The target is the GspL cytoplasmic actin-ATPase-like domain-containing protein from Enterobacteriaceae.

Target sequence: MSSILEIFFPLCDSDTVRWQRRTPDVEHGIWPDVADERLQQWLQTDAIRLYIPGEWISVWQVELPDVARKQIPTILPALLEEELNQDIDELHFAPLKIDQQLATVAVIHQQHMRNIAQWLQANGITRATVAPDWMSIPCGYMAGDAQRVICRIDECRPRSSQQVPFRGMERRAGAGSGHVPRTAQ

Starting minibinder sequence: MDFKLSPRVIAFLQEFGSRFGFSIVIENVESGSFGPFPFFAKIIPDKNYEPDPEDLKELEELLRELEKNPTPENLNKVFRILAKIRIKYAEKQ

The two are predicted to dock like this:
């Protein structure tokens, strides 16, 4: 049974990348400038989760036209162009969930995606699940520090999703069961 | 970065929750239990929840104070107000 290595990107470049691992005890630390033998071993054996600042991600819902599913990523920028007031050529669009004709879409600036990819490459990480950092806490919680607040709630709306927490498992299984949605990269 | 939670903050949160129909659970977790954040709050609304527009006014005042003087107490108070406002919004459905 493999453990999970969780990696947390900071919102500000002046802050450090942090890590956390649970098995059997919780360990945590700062991502080092040089190779760490424990981290190198864990990178080979663990599932890797990269949590990025939720402030980089907006979440939208959009009604899909009648198209093949493999065409959906191609049409998302055009479907959201009028809503975003941003240059869509500088944005990355990832469908988080598709329920019949309704897509929930994560939107993030391409510069953030390039920085993430460069960091992963620099650290030899070829496999990681990327998700907003508010998915690292249980539903109903808020967490923060001197600079940040994250909140996990179960509601997401287009056009009002400035810092909308991603909702997941409470809607899938009714009361008391479900799965946290993932942001696949 | 160490935050300390004063007894006055605890009493304020308990009184605040009692007035607005919810329970507050402050989880004093070590760094690394739920990620890199040093402080967590879980807010459990009950059936007596009441909207309070004064919460929005107080939130603005606490946010301005936090920006000028970012102490653990100020961040904690902002947390409580934000969580309350957020829960009220989520439960409007």
């Amino acid at each position: 049974m493999s453990s999970i290595l969780e990696i947390f990107f900071p919102l500000c470049d002046s802050d450090t990348v942090r890590w956390q691992r649970r098995t059997p005890d919780v360990e945590h630390g700062i991502w080092p400038d040089v190779a760490d033998e424990r981290l190198q071993q864990w990178l080979q054996t663990d599932a890797i989760r990269l949590y990025i600042p939720g402030e980089w991600i907006s979440v939208w819902q959009v009604e899909l036209p009648d198209v093949a599913r493999k065409q959906i990523p191609t049409i998302l920028p055009a479907l959201l162009e009028e809503e975003l007031n941003q240059d869509i050529d500088e944005l990355h669009f990832a469908p988080l969930k598709i329920d019949q004709q309704l897509a929930t879409v994560a939107v993030i600036h391409q510069q953030h995606m390039r920085n993430i990819a460069q960091w992963l490459q620099a650290n030899g990480i070829t496999r990681a699940t990327v998700a907003p950092d508010w998915m690292s806490i249980p539903c109903g919680y808020m967490a923060g520090d001197a600079q940040r607040v994250i909140c996990r709630i179960d509601e997401c709306r287009p056009r009002s999703s400035q810092q909308v927490p991603f909702r997941g498992m409470e809607r899938r299984a009714g009361a008391g069961s479900g799965h946290v949605p993932r942001t696949a990269q | 970065m160490d935050f300390k939670l004063s007894p006055r903050v605890i009493a304020f949160l308990q009184e605040f929750g009692s007035r607005f129909g919810f329970s507050i659970v402050i989880e004093n977790v070590e760094s690394g239990s739920f990620g890199p954040f040093p402080f967590f709050a879980k807010i459990i609304p009950d059936k007596n929840y009441e909207p309070d527009p004064e919460d929005l006014k107080e939130l603005e005042e606490l946010l301005r104070e936090l920006e000028k003087n970012p102490t653990p107490e100020n961040l904690n108070k902002v947390f409580r107000i934000l969580a309350k406002i957020r829960i009220k919004y989520a439960e409007k459905q």

All structures and binding effects described here are predicted by computation, and none is measured.

## Trial 1: E27D + S33P + F79R

Binder strand residue E27 hydrogen-bonds to target Y141. In the binder's loops, S33 makes backbone hydrogen bonds with target Q20 and R22, and F79 rests against target M142 and A143.

The variant comes out far behind in the prediction, with no reliable binding mode. A shorter acid, a backbone-restricting proline or a charge on a nonpolar patch could each be responsible.

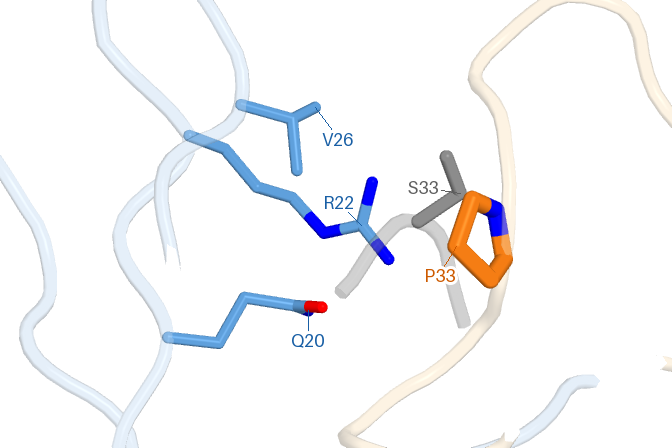
S33P beside target Q20, R22 and V26, with the old side chain in gray, the new one in orange and target residues in blue. Here and below, any dashes link polar atoms that lie close in one sampled model; some don't hold up in repeat predictions, and the text doesn't count them.

## Trial 2: S33T + F39H + A83S

Besides S33, this trial changes F39, a binder strand residue whose backbone pairs with target G144, and A83, a loop residue touching target M142.

Predicted binding is greatly reduced, and the binder cannot be placed with confidence. Histidine and serine both add polarity at nonpolar positions, which may contribute.

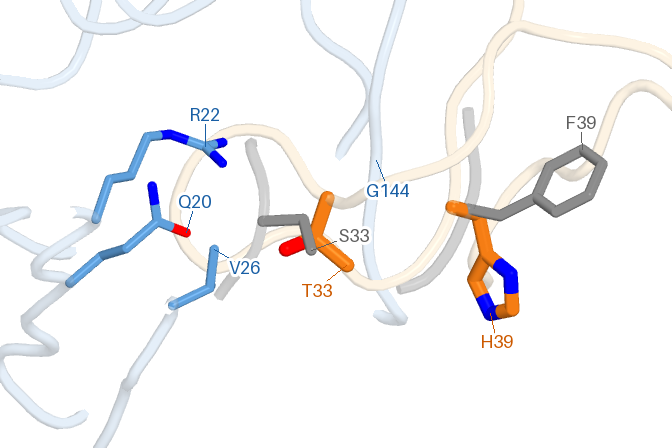
F39H and S33T with target Q20, R22, V26 and G144.

## Trial 3: E27Y + F37M + K42R

Binder E27 and strand residue K42 both lie against target Y141. F37, in a loop, covers target A143, G144, D145, R148 and I150.

Predicted affinity decreases sharply, and no dependable complex emerges. Flexible methionine may fill the F37 site less well than a flat ring, though the changes around target Y141 could also matter.

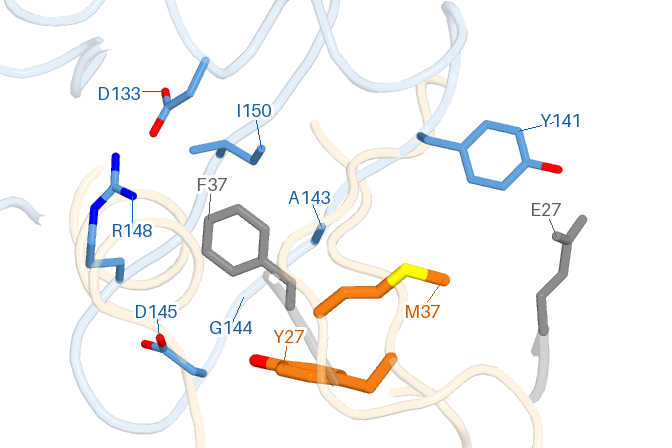
F37M and E27Y, laid onto the parent's pose, near target Y141, A143, R148 and I150.

## Trial 4: F22L + S31D + F34H

Binder F22, on a strand, has no lasting contact with the target. In the loop, the S31 backbone hydrogen-bonds to target H28, and F34 sits against target P138.

This combination comes out ahead in the prediction and becomes the parent sequence. The binder repositions, with D31 just reaching target R22 and V26, H34 brushing target Q20, and L22 still making no steady contact. An acid near target R22 may be favorable, but such faint contacts do not explain the gain.

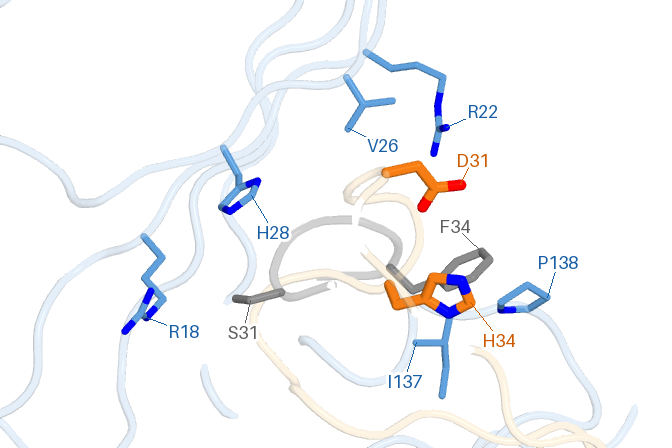
F34H and S31D with target R22, V26, H28 and P138.

## Trial 5: S33E + F39Y + K42I

Binder S33 now only grazes target Q20 and R22. F39 pairs with target G144 and lies against G144 and D145, while K42 touches target Y141.

The replacements are predicted to impair binding severely, leaving the binder's placement uncertain. The added hydroxyl at 39 or the branched side chain at 42 may fit poorly, but neither can be separated from S33E.

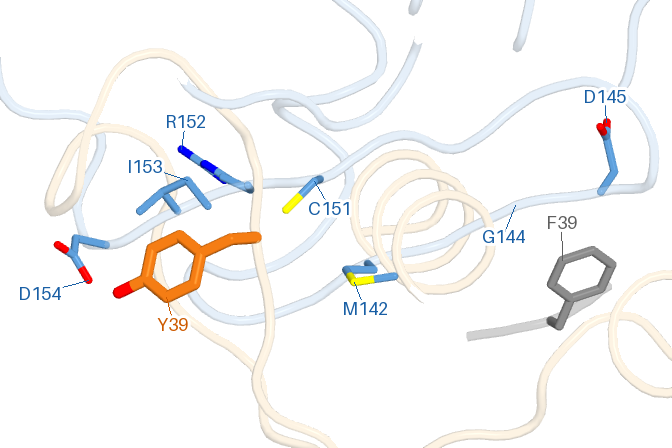
F39Y, laid onto the parent's pose, near target M142, G144 and D145.

## Trial 6: E73V + A83F + E91D

Among these binder loop residues, E73 touches target A146, A83 touches target M142 and C151, and E91 has no persistent contact.

Predicted binding is essentially unchanged, so the parent sequence stays. V73 still meets target A146, F83 spreads over target M142, V149, I150, C151, R159 and S160, and D91 forms a salt bridge with target R159. There appears to be room for a large nonpolar group at 83, yet the added contacts bring no net gain.

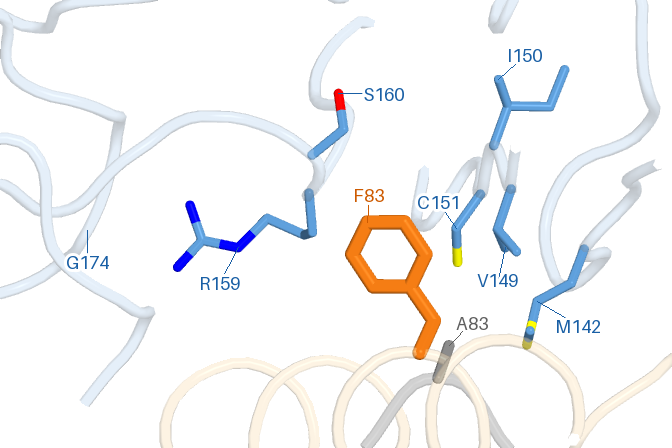
A83F with target M142, V149, C151 and R159.

## Trial 7: F39V + E73Q

Binder F39 lies along target G144 and D145, and E73 meets neighboring A146.

The pair falls far behind in the prediction and yields no trustworthy complex. Since position 73 has accepted valine, losing the ring at 39 is the likelier cause. Valine suits a strand but supplies much less packing surface.

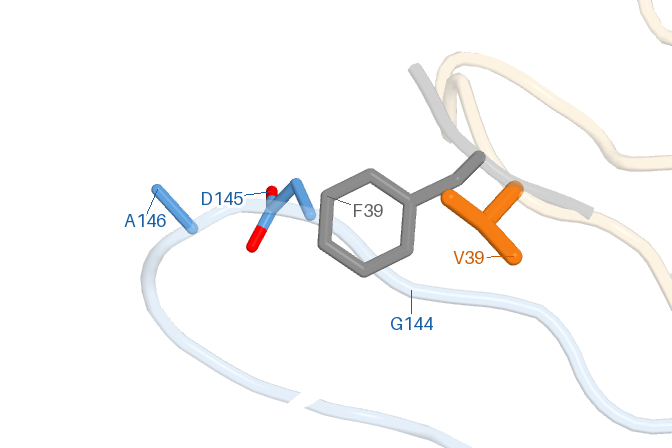
F39V beside target G144, D145 and A146.

## Trial 8: K42A + R80Y + R86V

Binder K42 rests on target Y141. In the loop, R80 hydrogen-bonds to the backbone of target Q147 and leans on V149, while R86 touches target I153.

Predicted affinity decreases steeply, with no well-defined binding mode. Each replacement removes a long, positively charged side chain, so lost reach, hydrogen bonding or charge could all contribute.

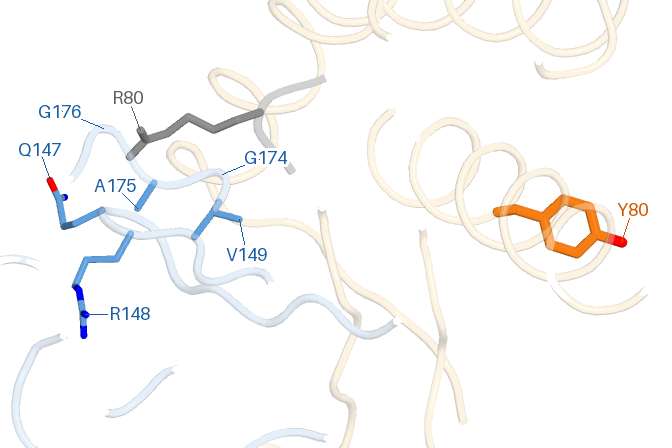
R80Y, laid onto the parent's pose, near target Q147, R148 and V149.

## Trial 9: G32Q + F40I + I87Q

Binder loop residue G32 lightly contacts target Q20, R22 and V26. Strand residue F40 covers target I137, Y141 and A143, and loop residue I87 meets target I153.

Predicted binding is much reduced, and the model settles on no convincing complex. Glutamine may restrict the loop at 32 or spoil the nonpolar contact at 87; the share due to F40I is unknown.

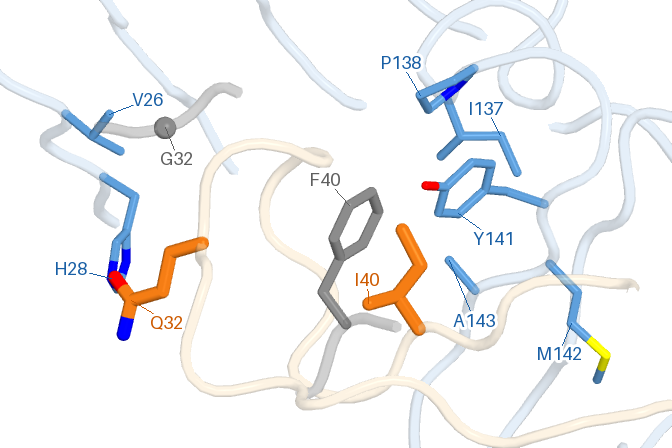
F40I and G32Q with target V26, I137, Y141 and A143.

## Trial 10: E30I + F39R + I43W

Binder loop residue E30 skims target V26. On the strand, F39 pairs with target G144, while I43 pairs with target G140 and contacts M142.

These changes are predicted to impair binding heavily, and no reliable placement is found. A charge at 39 or a bulky tryptophan at 43 could disturb the pairing of binder and target strands.

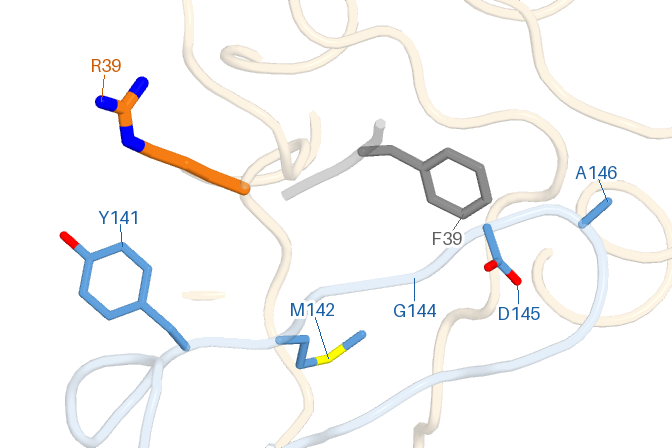
F39R, laid onto the parent's pose, near target M142, G144 and D145.

## Trial 11: F40A + I43V

Both positions are on the pairing strand. Binder F40 lies against target I137, Y141 and A143, and I43 contacts target M142 and the G140 backbone.

Predicted affinity increases, and the variant becomes the parent sequence. A40 touches only target A143, and V43 keeps M142 but loses the G140 hydrogen bond. As the binder shifts, H34 gains target I137 and Y141, and E27 packs against Y141. Binder G35 loses its hydrogen bond to target Q20, and F79 loses target A143. Removing the ring at 40 may make room for H34, although I43V could share the credit.

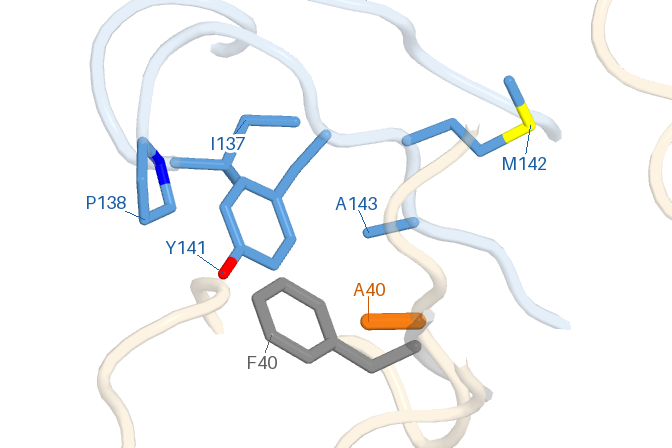
F40A with target I137, Y141 and A143.

## Trial 12: F37Q + P38V

In the loop leading into that strand, binder F37 contacts target A143, G144 and I150, and P38 contacts target G144 and D145.

The variant comes out well behind in the prediction. In a shifted complex, Q37 keeps target A143 and G144 but loses I150. V38 gains a backbone hydrogen bond with target G144, and E27 gains a hydrogen bond to target Y141. These apparently cannot offset losing the aromatic packing, the proline's rigidity, or both.

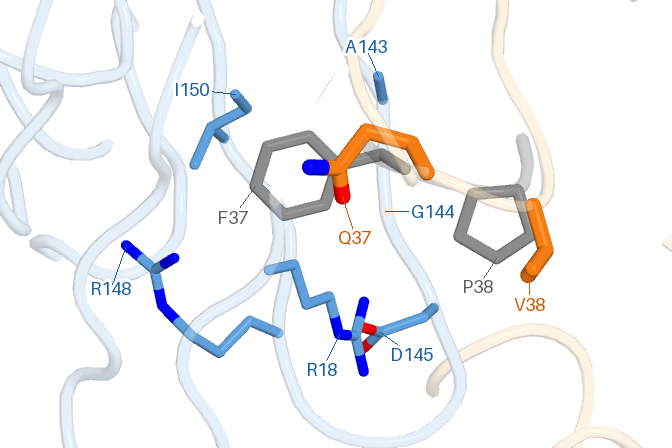
F37Q and P38V with target A143, G144, D145 and I150.

## Trial 13: I44H + E73V

Binder strand residue I44 only just reaches target G140, and E73 touches target A146.

The variant comes out about level in the prediction and is not kept. H44 makes no steady contact, and V73 preserves the contact with target A146, which suggests that this small nonpolar residue needs no acidic partner.

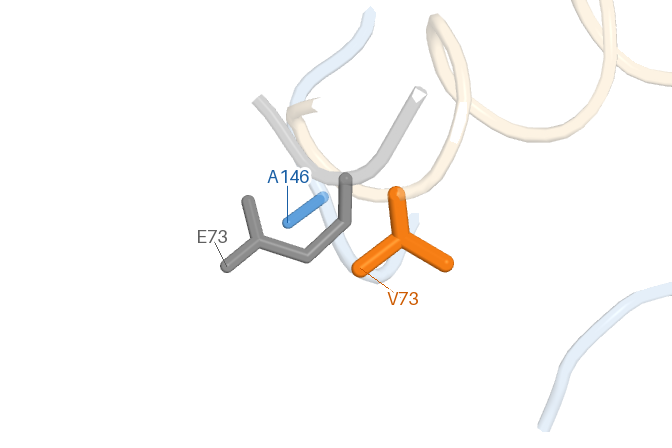
E73V beside target A146.

## Trial 14: F37M + A41R + R80G

Binder F37 covers target A143, G144 and I150, strand residue A41 pairs with the backbone of target M142, and R80 reaches target Q147 and V149.

Predicted binding is drastically reduced, with no credible placement. Arginine may crowd the paired strands, while the other replacements remove a ring and a hydrogen-bonding side chain. Any of these could be costly.

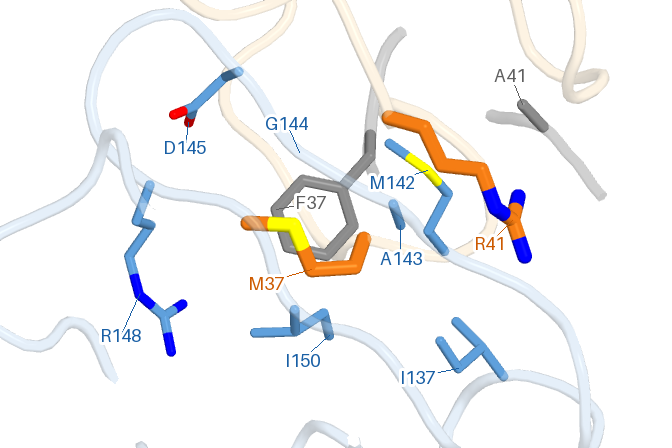
F37M and A41R with target M142, A143, G144 and I150.

## Trial 15: P36G + I44S + E67L

Binder loop residue P36 sits against target F8 and R18. I44 grazes target G140, and loop residue E67 has no stable contact.

The set is predicted to improve binding and becomes the parent sequence. G36 only brushes target R18 and Q20, and neither S44 nor L67 holds a contact. Binder G35, however, gains backbone hydrogen bonds with target R18 and S136, while E27 loses target Y141 and P38 loses target G144. Glycine's flexibility plausibly lets the loop make these bonds, though P36G is not tested alone.

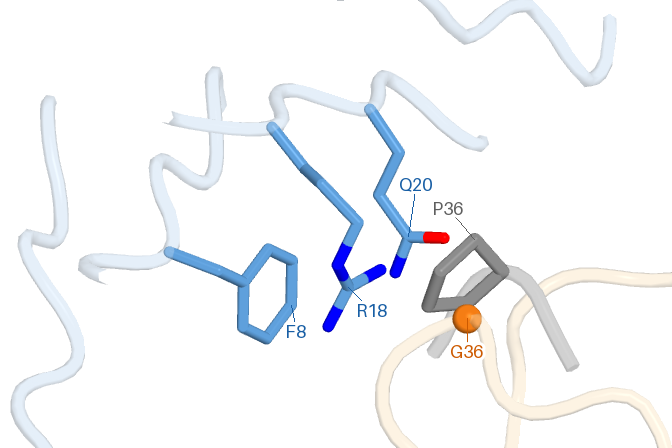
P36G with target F8, R18 and Q20.

## Trial 16: A41K + I87L

Binder A41 pairs with target M142, and I87 rests against target I153.

Predicted affinity decreases greatly, and the binding mode becomes uncertain. I87L is chemically mild, so suspicion falls on lysine, which like arginine may be too long or too charged for position 41.

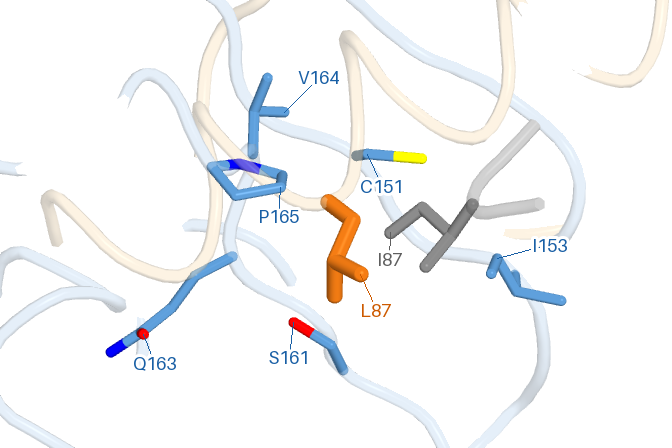
I87L, laid onto the parent's pose, near target C151, I153 and V164.

## Trial 17: K42R + A83R + E91R

Binder K42 contacts target G140 and Y141, A83 contacts target M142 and C151, and E91 lightly touches target R159.

The variant comes out behind in the prediction. R42 keeps the lysine's contacts, but R83 and R91 make no lasting ones. The binder moves, so A41 takes over target M142 from V43, and P72 and E73 leave target A146. Since phenylalanine was accommodated at 83, charge is a likelier problem there than size. R91 may also be repelled by target R159.

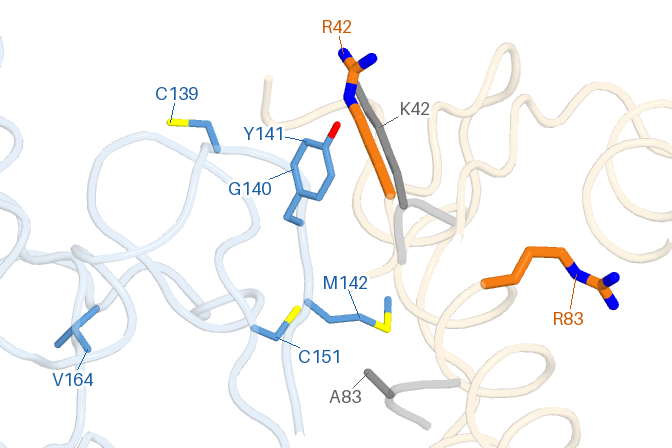
K42R and A83R with target G140, Y141, M142 and C151.

## Trial 18: D2L + F39Y

Binder D2, in a loop near the N terminus, has no regular contact. F39 pairs with target G144 and packs against G144 and D145.

Predicted binding is strongly reduced. L2 makes no steady contact either, and Y39 keeps the backbone bond but loses the packing. In the shifted complex, binder V43 loses target M142 to A41 and E60, P72 and E73 lose target A146, and E27 hydrogen-bonds to target Y141. The tyrosine hydroxyl probably fits poorly, although an indirect effect of D2L remains possible.

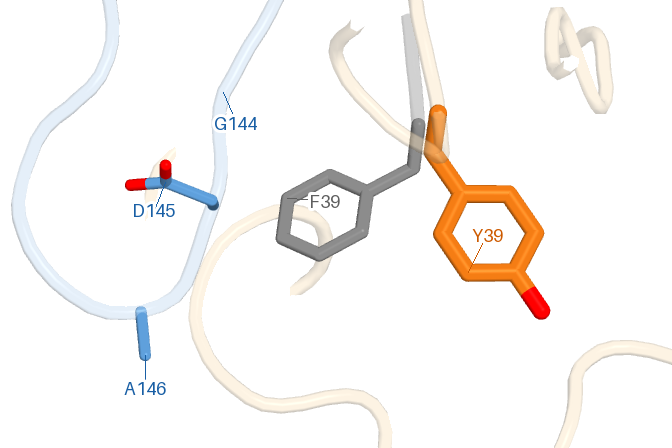
F39Y beside target G144, D145 and A146.

## The final design and the target's preferences

The best design comes from trial 15 and carries F22L + S31D + F34H + P36G + F40A + I43V + I44S + E67L. It comes out far ahead of the starting sequence in the prediction, with a confidently modelled interface.

Final sequence: MDFKLSPRVIAFLQEFGSRFGLSIVIENVEDGSHGGFPFAAKVSPDKNYEPDPEDLKELEELLRELLKNPTPENLNKVFRILAKIRIKYAEKQ

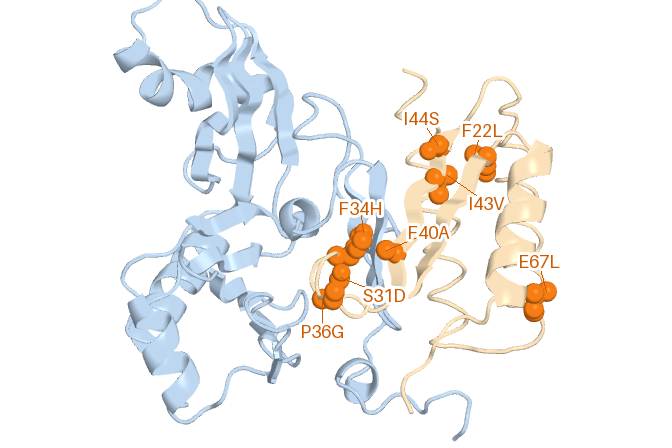
The whole final complex, with the target in pale blue, the binder in pale orange and side chains that differ from the start as orange spheres.

The predictions favor a binder strand paired with the target's, through backbone bonds from F39 to target G144 and from A41 to target M142. They favor phenylalanine at 37, against target A143 and I150, and at 39, along target G144 and D145. Alanine suits 40 and 41, followed by K42 against target Y141 and V43 against target M142.

In the preceding loop, the predictions favor flexibility and an accessible backbone. Binder G32 hydrogen-bonds to target Q20, and G35, next to the new G36, to target R18 and S136. H34 lies against target I137, P138 and Y141.

The rest of the modelled interface combines nonpolar packing with hydrogen bonds to the target backbone. Binder F79, A83 and I87 cover target M142, A143, C151 and I153, and P72 and E73 meet target A146. Binder N76 bonds to target D145 and R148, and R80 to target Q147. Position 73 also accepts valine, and 83 phenylalanine, without a predicted gain.

The predictions argue against replacing F37 or F39, even with tyrosine at 39, against long basic side chains at 41, and against polar or charged ones at 83. Because every trial combines replacements, these preferences are inferences, best supported where a position is changed repeatedly, as at 37 and 39.